# Fitting a nanobody to a mixed polar and aromatic patch on a phage head-tail adaptor

How do you cover exposed aromatic rings when they sit among serines, charged side chains and bare backbone? Burying the rings pays, but each polar group buried with them loses its water and needs a new partner. That was the problem posed by this site on a putative SPP1-family phage head-tail adaptor from Bacillota.

Target sequence: MDIAGLNVRITIQKNETQVDKYGNHTSTWTDYFTCWATCSNQTGTEDEEAEQTVEDDRMDFTVRYSSETAAVVSTKYRILLNDRIYNIDHVDDMGFKRHSLKFHAALVRR

Starting nanobody: QVQLVESGGGLVQAGGSLRLSCAASGLTGPILIDGWFRQAPGKEREFVAAISIVGRTEYADSVKGRFTISRDNSKNTQYLQMNSLKPEDTAVYYCAAYVDDPEDEFDLIEYWGQGTQVTVSS

The two are predicted to dock like this:
Amino acid sequence: MDIAGLNVRITIQKNETQVDKYGNHTSTWTDYFTCWATCSNQTGTEDEEAEQTVEDDRMDFTVRYSSETAAVVSTKYRILLNDRIYNIDHVDDMGFKRHSLKFHAALVRR
Amino acid sequence: QVQLVESGGGLVQAGGSLRLSCAASGLTGPILIDGWFRQAPGKEREFVAAISIVGRTEYADSVKGRFTISRDNSKNTQYLQMNSLKPEDTAVYYCAAYVDDPEDEFDLIEYWGQGTQVTVSS
Repeated sequence: MDIAGLNVRITIQKNETQVDKYGNHTSTWTDYFTCWATCSNQTGTEDEEAEQTVEDDRMDFTVRYSSETAAVVSTKYRILLNDRIYNIDHVDDMGFKRHSLKFHAALVRR
Repeated sequence: QVQLVESGGGLVQAGGSLRLSCAASGLTGPILIDGWFRQAPGKEREFVAAISIVGRTEYADSVKGRFTISRDNSKNTQYLQMNSLKPEDTAVYYCAAYVDDPEDEFDLIEYWGQGTQVTVSS
């Protein structure tokens, strides 16, 4: 089955907890790793039906396995694409057959 | 030069258990994916189990619930615990490891062990 998608540049961000002078815990999103991804946003009839609303909220990002992408877990990482933020619902190792990872992600509405 | 050495294979009665080990040496970096494959006579090699560096696992449907893959980072060793063995599990079992390519940080290098025989008698 072909993956029909665009080659796009994504930035994976990591949630890091910082402790201030008073011992308070704060968290921030910092850039962790920028890489090429293949997007699969289920383009087709659904995209056209959603034209008057926010675009399809779900996006799959397929990236190559690397030391950086292999460390990604859904609870600590998110994806930035063209000023859009996607939360990662889960990481799919694709049966470990293709040496790639798929991030099943959902758009964060502002 | 990375070497993978399997151990723990052998002959066992149906319903029995075996624990396979795969020890890696010569590593220049962490193993990103550990895996097991098997090949019965006259059949193609098939996937059995894999575990990622962050602990995500996957199993072939034929072994789910019976086999458990694990890794011990302190020993660079992965294990396949095989319970409730059946005659159809008879095969040569191969461990595999996927490691960063030091010459190309975007490629993974695939290493294989030489295999260990598992025979399950009825």

The structures and effects on binding here are a model's predictions, presumably reasonable but never measured. A script chose the swaps, and each round was built on the running best and compared with it. Numbering is sequential along each chain and follows no antibody scheme. All swaps were in the binder.

## Round 1: Arg56Thr

With Arg56Thr in CDR2, predicted affinity for the target fell. The arginine had formed a salt bridge with target Asp93, hydrogen-bonded to the backbone of target Val72 and rested against target Val91. Threonine was probably too short to do those jobs, and the variant could not be placed reliably on the target. The starting design remained the running best.

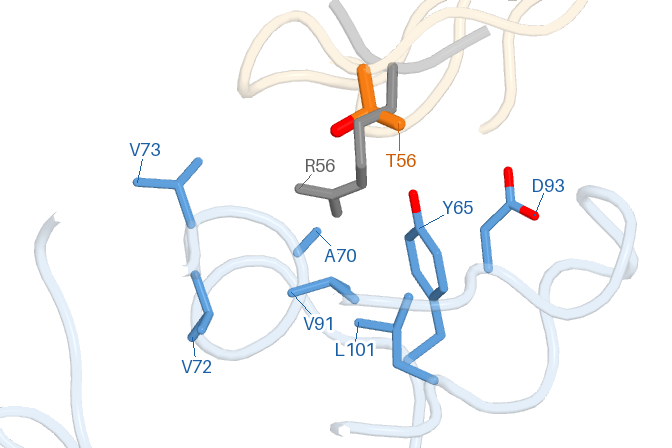
Arg56Thr near target Val72, Val91 and Asp93, with the old side chain gray, the new one orange and target residues blue. Each close-up shows one of several predicted models, with close polar atoms joined by dashes; the text follows the consensus of the predictions, so the two can differ.

## Round 2: Asp107Asn and Leu108Val

After Asp107Asn and Leu108Val in CDR3, the computed affinity was lower. Binder Asp107 had only grazed target Arg64, while binder Leu108 lay against target Tyr65. Valine may have fallen short of that ring, but no dependable complex emerged, and the two effects could not be separated.

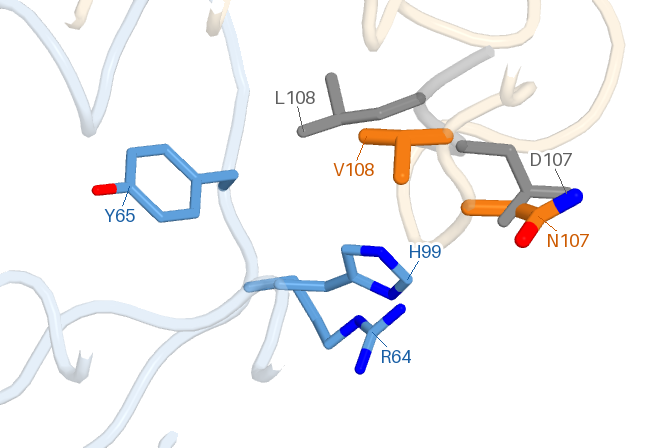
Leu108Val and Asp107Asn beside target Arg64, Tyr65 and His99.

## Round 3: Val54Gln

Binding after Val54Gln was predicted to be weaker. This CDR2 valine had sat against target Ala71 and Val73, a small nonpolar patch. The variant's position was uncertain, but a longer side chain ending in a polar amide was plausibly a poor match for those methyl groups.

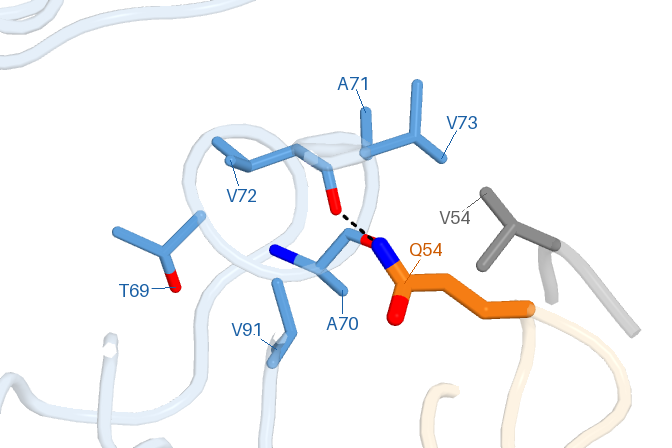
Val54Gln near target Ala70, Ala71 and Val73.

## Round 4: Glu58Ile and Asp100Ser

When the binder carried Glu58Ile and Asp100Ser, its modelled affinity dropped. Glu58 in CDR2 had hydrogen-bonded to the backbone of target Gly95 and touched target Phe96, while Asp100 in CDR3 hydrogen-bonded to target Ser67. Isoleucine has no polar tip and serine has less reach than aspartate, so either could have been responsible. There was no trustworthy structure to check.

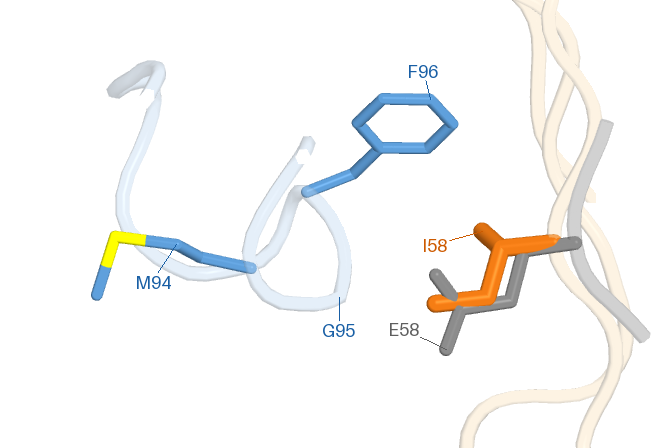
Glu58Ile beside target Met94, Gly95 and Phe96.

## Round 5: Leu32Trp

After Leu32Trp, the expected affinity was lower. The CDR1 leucine had rested on target Ser66 and Ser67, where a loop runs into a helix. A rigid indole may have been too bulky there, although the variant's placement was too doubtful to show a clash.

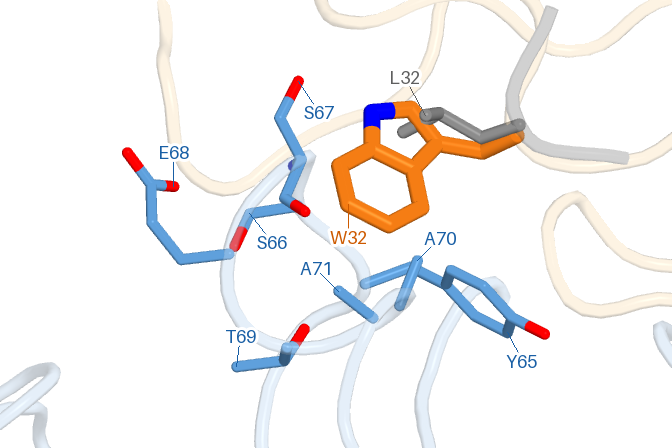
Leu32Trp laid onto the earlier design's pose, near target Tyr65, Ser66 and Ser67.

## Round 6: Asp100Trp

Modelled binding after Asp100Trp was weaker, with no clear docking arrangement. The swap replaced the carboxylate that had hydrogen-bonded to target Ser67 with a large, mostly nonpolar ring system. This edge of the site seemed to prefer a polar partner.

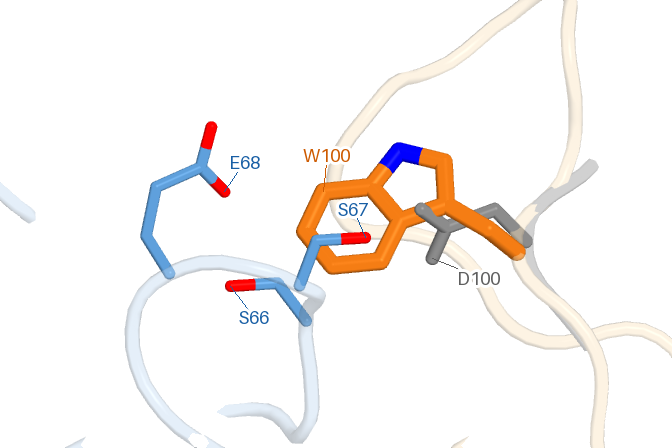
Asp100Trp overlaid on the earlier pose, beside target Ser66, Ser67 and Glu68.

## Round 7: Ser52His and Arg56Tyr

With Ser52His and Arg56Tyr in CDR2, predicted affinity fell. Binder Ser52 had lain against target Phe96, where histidine would need more room. Tyrosine at 56 offered bulk but no positive charge for target Asp93. Either might have hurt, and the complex was too uncertain to say which.

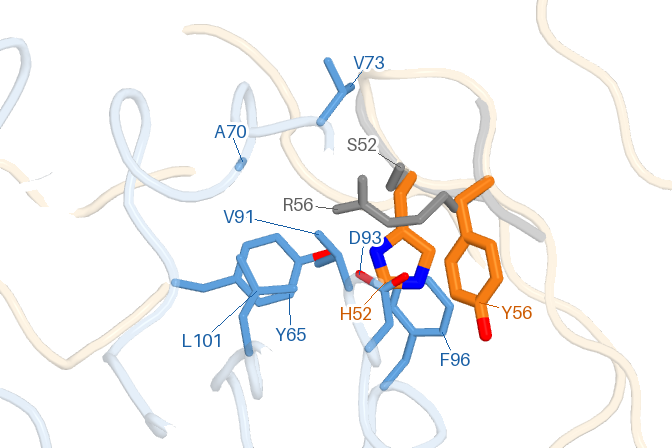
Arg56Tyr and Ser52His overlaid on the earlier pose, near target Val91, Asp93 and Phe96.

## Round 8: Ile33Val and Ser52Thr

After Ile33Val and Ser52Thr, computed affinity was lower. Ile33 in CDR1 had touched both target Tyr65 and Phe96, sharing the second ring with binder Ser52. One side chain lost a carbon and the other gained one, yet no convincing bound arrangement remained. The fit around Phe96 may have been sensitive to shape.

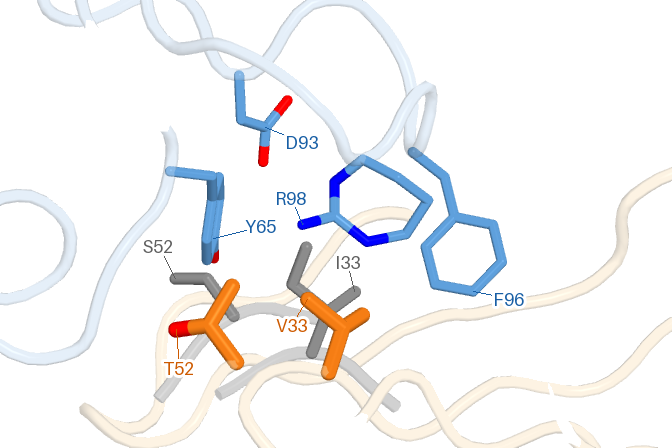
Ile33Val and Ser52Thr near target Tyr65, Asp93 and Phe96.

## Round 9: Leu32Val and Asp107Ser

Binding after Leu32Val and Asp107Ser was computed to be weaker. Valine may have pulled back from target Ser66 and Ser67, and serine removed a negative charge near target Arg64. Both explanations stayed guesses, since the swaps came together and gave no reliable complex.

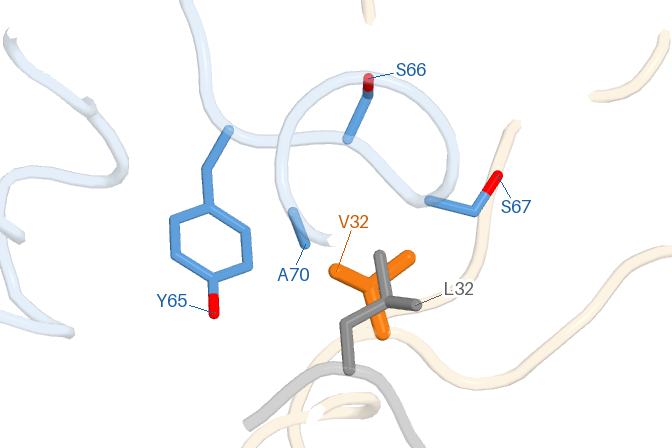
Leu32Val beside target Tyr65, Ser66, Ser67 and Ala70.

## Round 10: Arg56Met

When the binder carried Arg56Met, its expected affinity declined and its placement became uncertain. Methionine kept a long, flexible chain that might have covered target Val91, but it could replace neither the salt bridge to target Asp93 nor the backbone hydrogen bond. Together with the threonine result, this suggested that arginine's charged tip mattered. The starting design was still the running best.

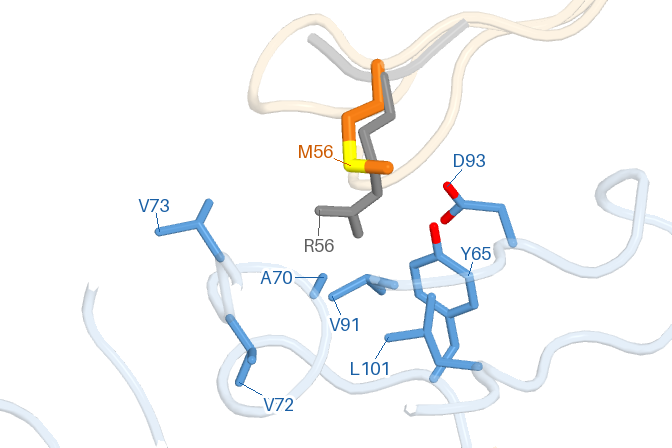
Arg56Met overlaid on the earlier pose, near target Val72, Val91 and Asp93.

## Round 11: Asp34Tyr

After Asp34Tyr, predicted affinity was higher, and the variant became the running best. Neither residue at this CDR1 position made lasting contact with the target. The gains appeared elsewhere: binder Leu32 reached target Tyr65, and binder Asp100 added a salt bridge to target Arg64 and a contact with target Ser66. Tyrosine may have helped position the binder's loops, but the contacts did not reveal how.

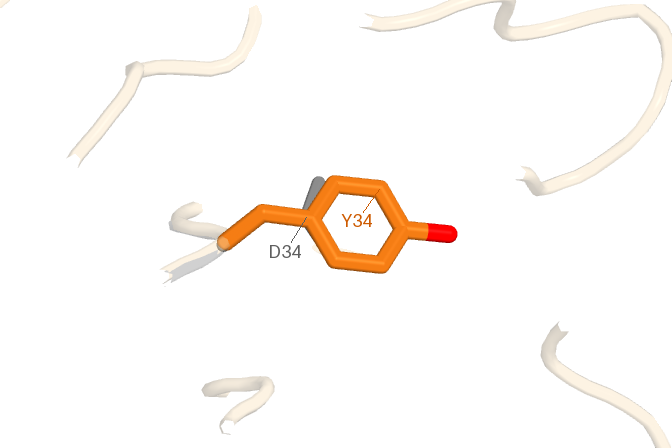
Asp34Tyr, with no target residue near enough to be drawn.

## Round 12: Ile33Leu

Binding after Ile33Leu was modelled as weaker, so the running best kept its isoleucine. That side chain had spanned target Tyr65 and Phe96. Leucine has the same size but branches one carbon farther out, which apparently did not suit this version of the binder. No dependable structure showed why.

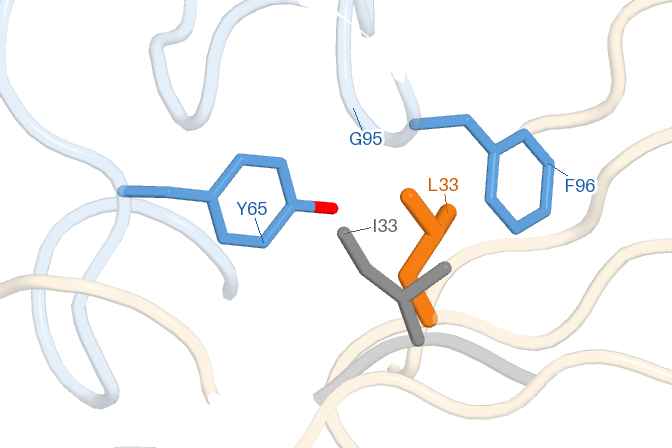
Ile33Leu beside target Tyr65, Gly95 and Phe96.

## Round 13: Leu108Trp

With Leu108Trp, computed affinity fell sharply. In the running best, this CDR3 leucine lay against target Tyr65 and His99. Tryptophan can stack well on such rings, but only if it has room to line up with them. The variant had no credible placement, and the indole was probably too large.

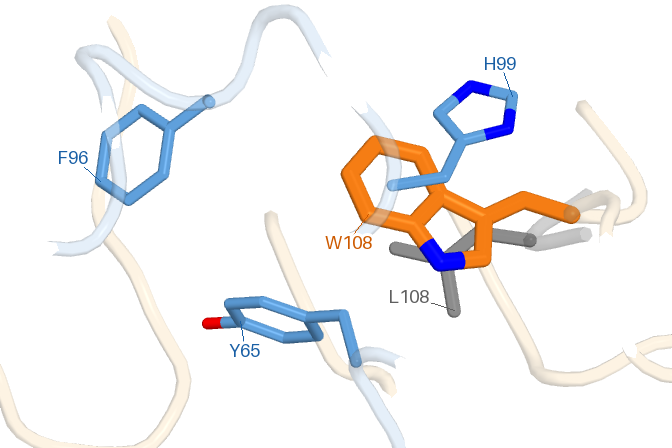
Leu108Trp near target Tyr65, Phe96 and His99.

## Round 14: Leu32Ile and Ser52Lys

After Leu32Ile and Ser52Lys, predicted affinity was much lower and the complex was poorly defined. Binder Leu32 had covered target Tyr65, Ser66 and Ser67, and isoleucine changed that outline. Lysine put a long, charged chain where a small serine had touched target Phe96. Crowding or charge burial was plausible, but neither swap was tested alone.

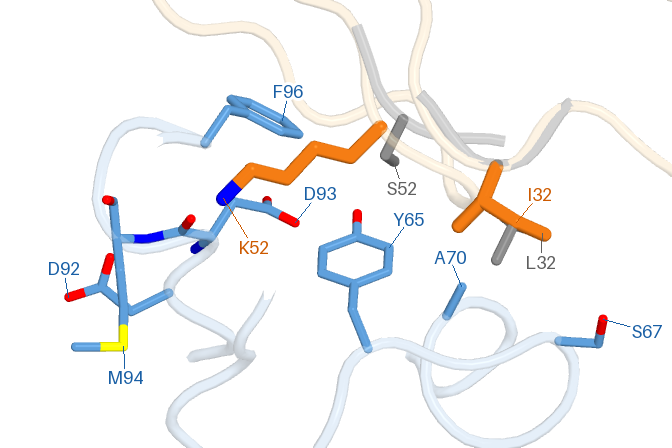
Leu32Ile and Ser52Lys overlaid on the earlier pose, near target Tyr65, Ser67, Asp93 and Phe96.

## Round 15: Ile33Leu and Asp100Glu

Binding after Ile33Leu and Asp100Glu was predicted to be stronger, and both joined Asp34Tyr in the running best. Binder Leu33 kept target Tyr65 and Phe96 and also reached Asp93 and Gly95. Binder Glu100 kept a hydrogen bond to target Ser67 and was no longer close to the like charge of target Glu68, but it gave up the Arg64 salt bridge, the Ser66 contact and the bond to Ser67's backbone.

The wider interface shifted too. Binder Phe37, in the framework, and binder Ala96 met target Phe96 as binder Glu58 left it. Binder Tyr98 reached target Tyr65, while binder Asp104 and Glu105 lost backbone hydrogen bonds to target Arg64.

Ile33Leu alone had lost on the same background, so Asp100Glu made the difference once leucine was present. Perhaps the longer acid let the binder reseat around Phe96. Whether it would have helped alone was not tested.

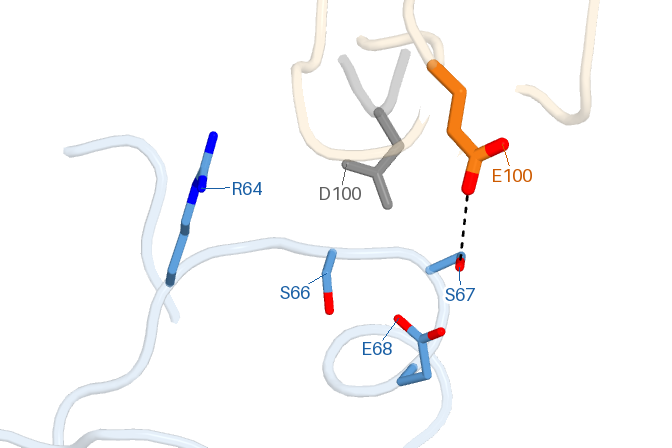
Asp100Glu beside target Arg64, Ser66, Ser67 and Glu68.

## Round 16: Tyr98Leu

When the binder carried Tyr98Leu, its modelled affinity rose, and the swap was kept. The CDR3 tyrosine had touched target Tyr65, Gly95, Phe96 and His99, hydrogen-bonding to the last. Leucine lost that bond and the glycine contact but still met all three rings. Binder Glu110 now lay against target His99, and binder Glu100 against target Ser67, suggesting that the smaller side chain let its neighbours settle closer.

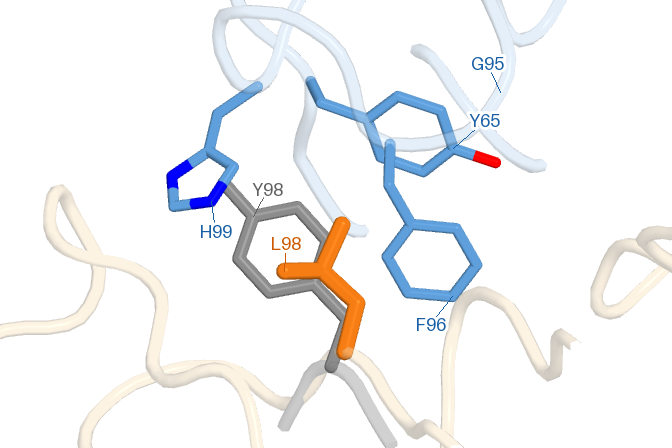
Tyr98Leu among target Tyr65, Gly95, Phe96 and His99.

## Round 17: Arg56Ala and Leu108His

After Arg56Ala and Leu108His, expected affinity was far lower, with no reliable bound structure. Alanine removed the salt bridge to target Asp93, the contact with Val91 and the hydrogen bonds to the target backbone at Ala70 and Val72. Histidine put a polar ring where leucine had met target Tyr65 and His99. Disturbing two separate anchors at once could explain the size of the drop.

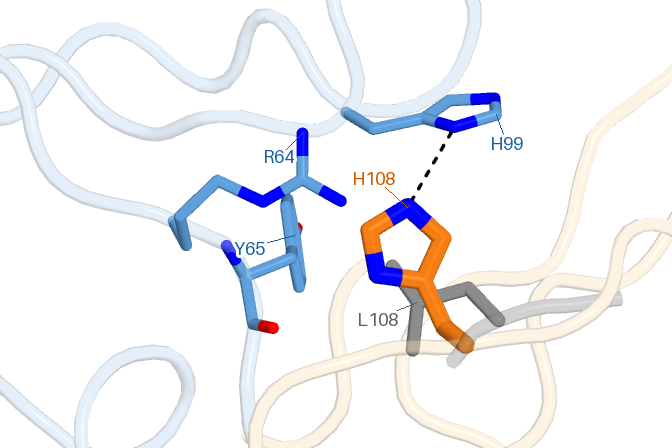
Leu108His near target Arg64, Tyr65 and His99.

## Round 18: Asp104Asn

Computed binding after Asp104Asn was stronger, and this became the running best. Neither residue at this CDR3 position held a consistent contact with the target, and elsewhere binder Leu98 lost touch with target Tyr65, so the contacts did not explain the gain. Removing one charge from a very acidic loop may have eased repulsion within it.

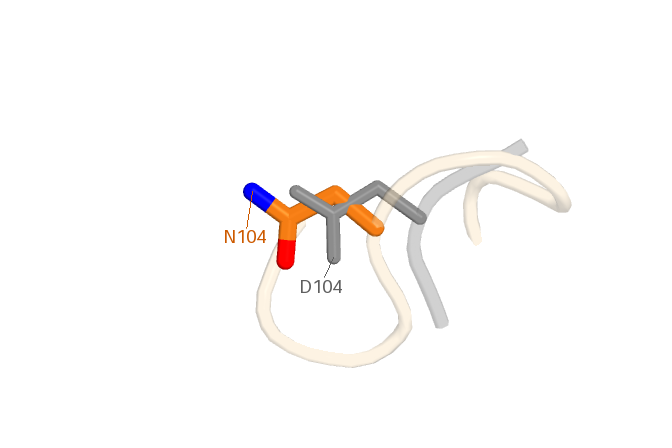
Asp104Asn, with no target residue within drawing range.

## Round 19: Leu98Tyr

With Leu98Tyr, predicted affinity fell, and leucine stayed. The restored tyrosine regained target Tyr65 and the hydrogen bond to target His99, and binder Phe47 picked up target Lys97. However, binder Glu100 lost its close fit and backbone hydrogen bond with target Ser67, and binder Leu108 left His99. As round 16 had suggested, tyrosine seemed to make its extra contacts at its neighbours' expense.

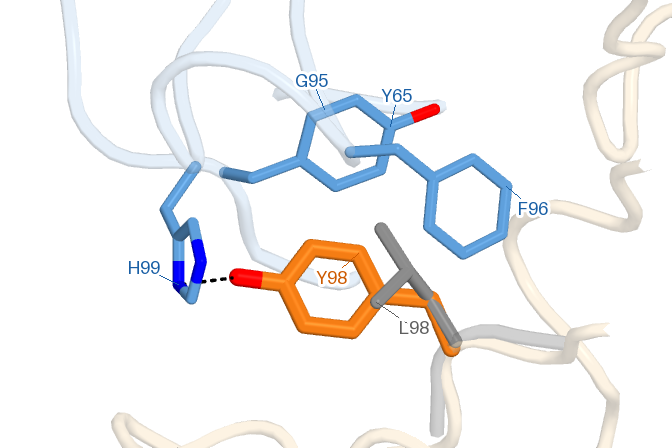
Leu98Tyr among target Tyr65, Gly95, Phe96 and His99.

## The final design

The overall best came from round 18 and carried Ile33Leu, Asp34Tyr, Tyr98Leu, Asp100Glu and Asp104Asn. Its predicted binding was far better than that of the starting design, although the modelled interface was only moderately certain.

Final sequence: QVQLVESGGGLVQAGGSLRLSCAASGLTGPILLYGWFRQAPGKEREFVAAISIVGRTEYADSVKGRFTISRDNSKNTQYLQMNSLKPEDTAVYYCAALVEDPENEFDLIEYWGQGTQVTVSS

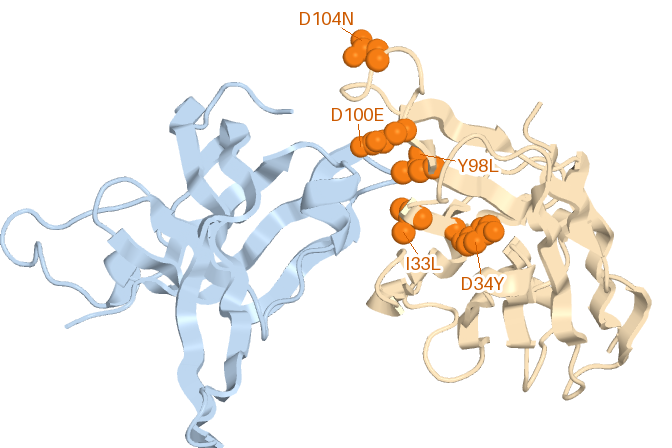
The whole final complex, with the target pale blue, the binder pale orange and side chains that differ from the start as orange spheres.

## What this target wants from a binder

The predictions favored medium-sized aliphatic side chains around the target's Tyr65, Phe96 and His99. Binder leucines at 32, 33, 98 and 108 supplied them, with binder Phe37, Ala50 and Ala96 also surrounding Phe96. Leucine at 33 was favored only alongside Glu100. Nearby, binder Ile53 and Val54 covered the nonpolar patch of target Ala70, Ala71 and Val73.

At the polar edges, the predictions favored arginine at binder 56, pairing with target Asp93 and the Val72 backbone, and an acid at binder 100 for target Ser67. Binder Glu58 and Glu110 added hydrogen bonds to the target's Asp93 backbone and His99, respectively. Away from direct contact, tyrosine at binder 34 and asparagine at 104 were each preferred to aspartate.

They argued against replacing binder Arg56, and against tryptophan at 32, 100 or 108, glutamine at 54 and tyrosine at 98. Enlarging binder Ser52 also looked unpromising, though it was only ever tried alongside another swap.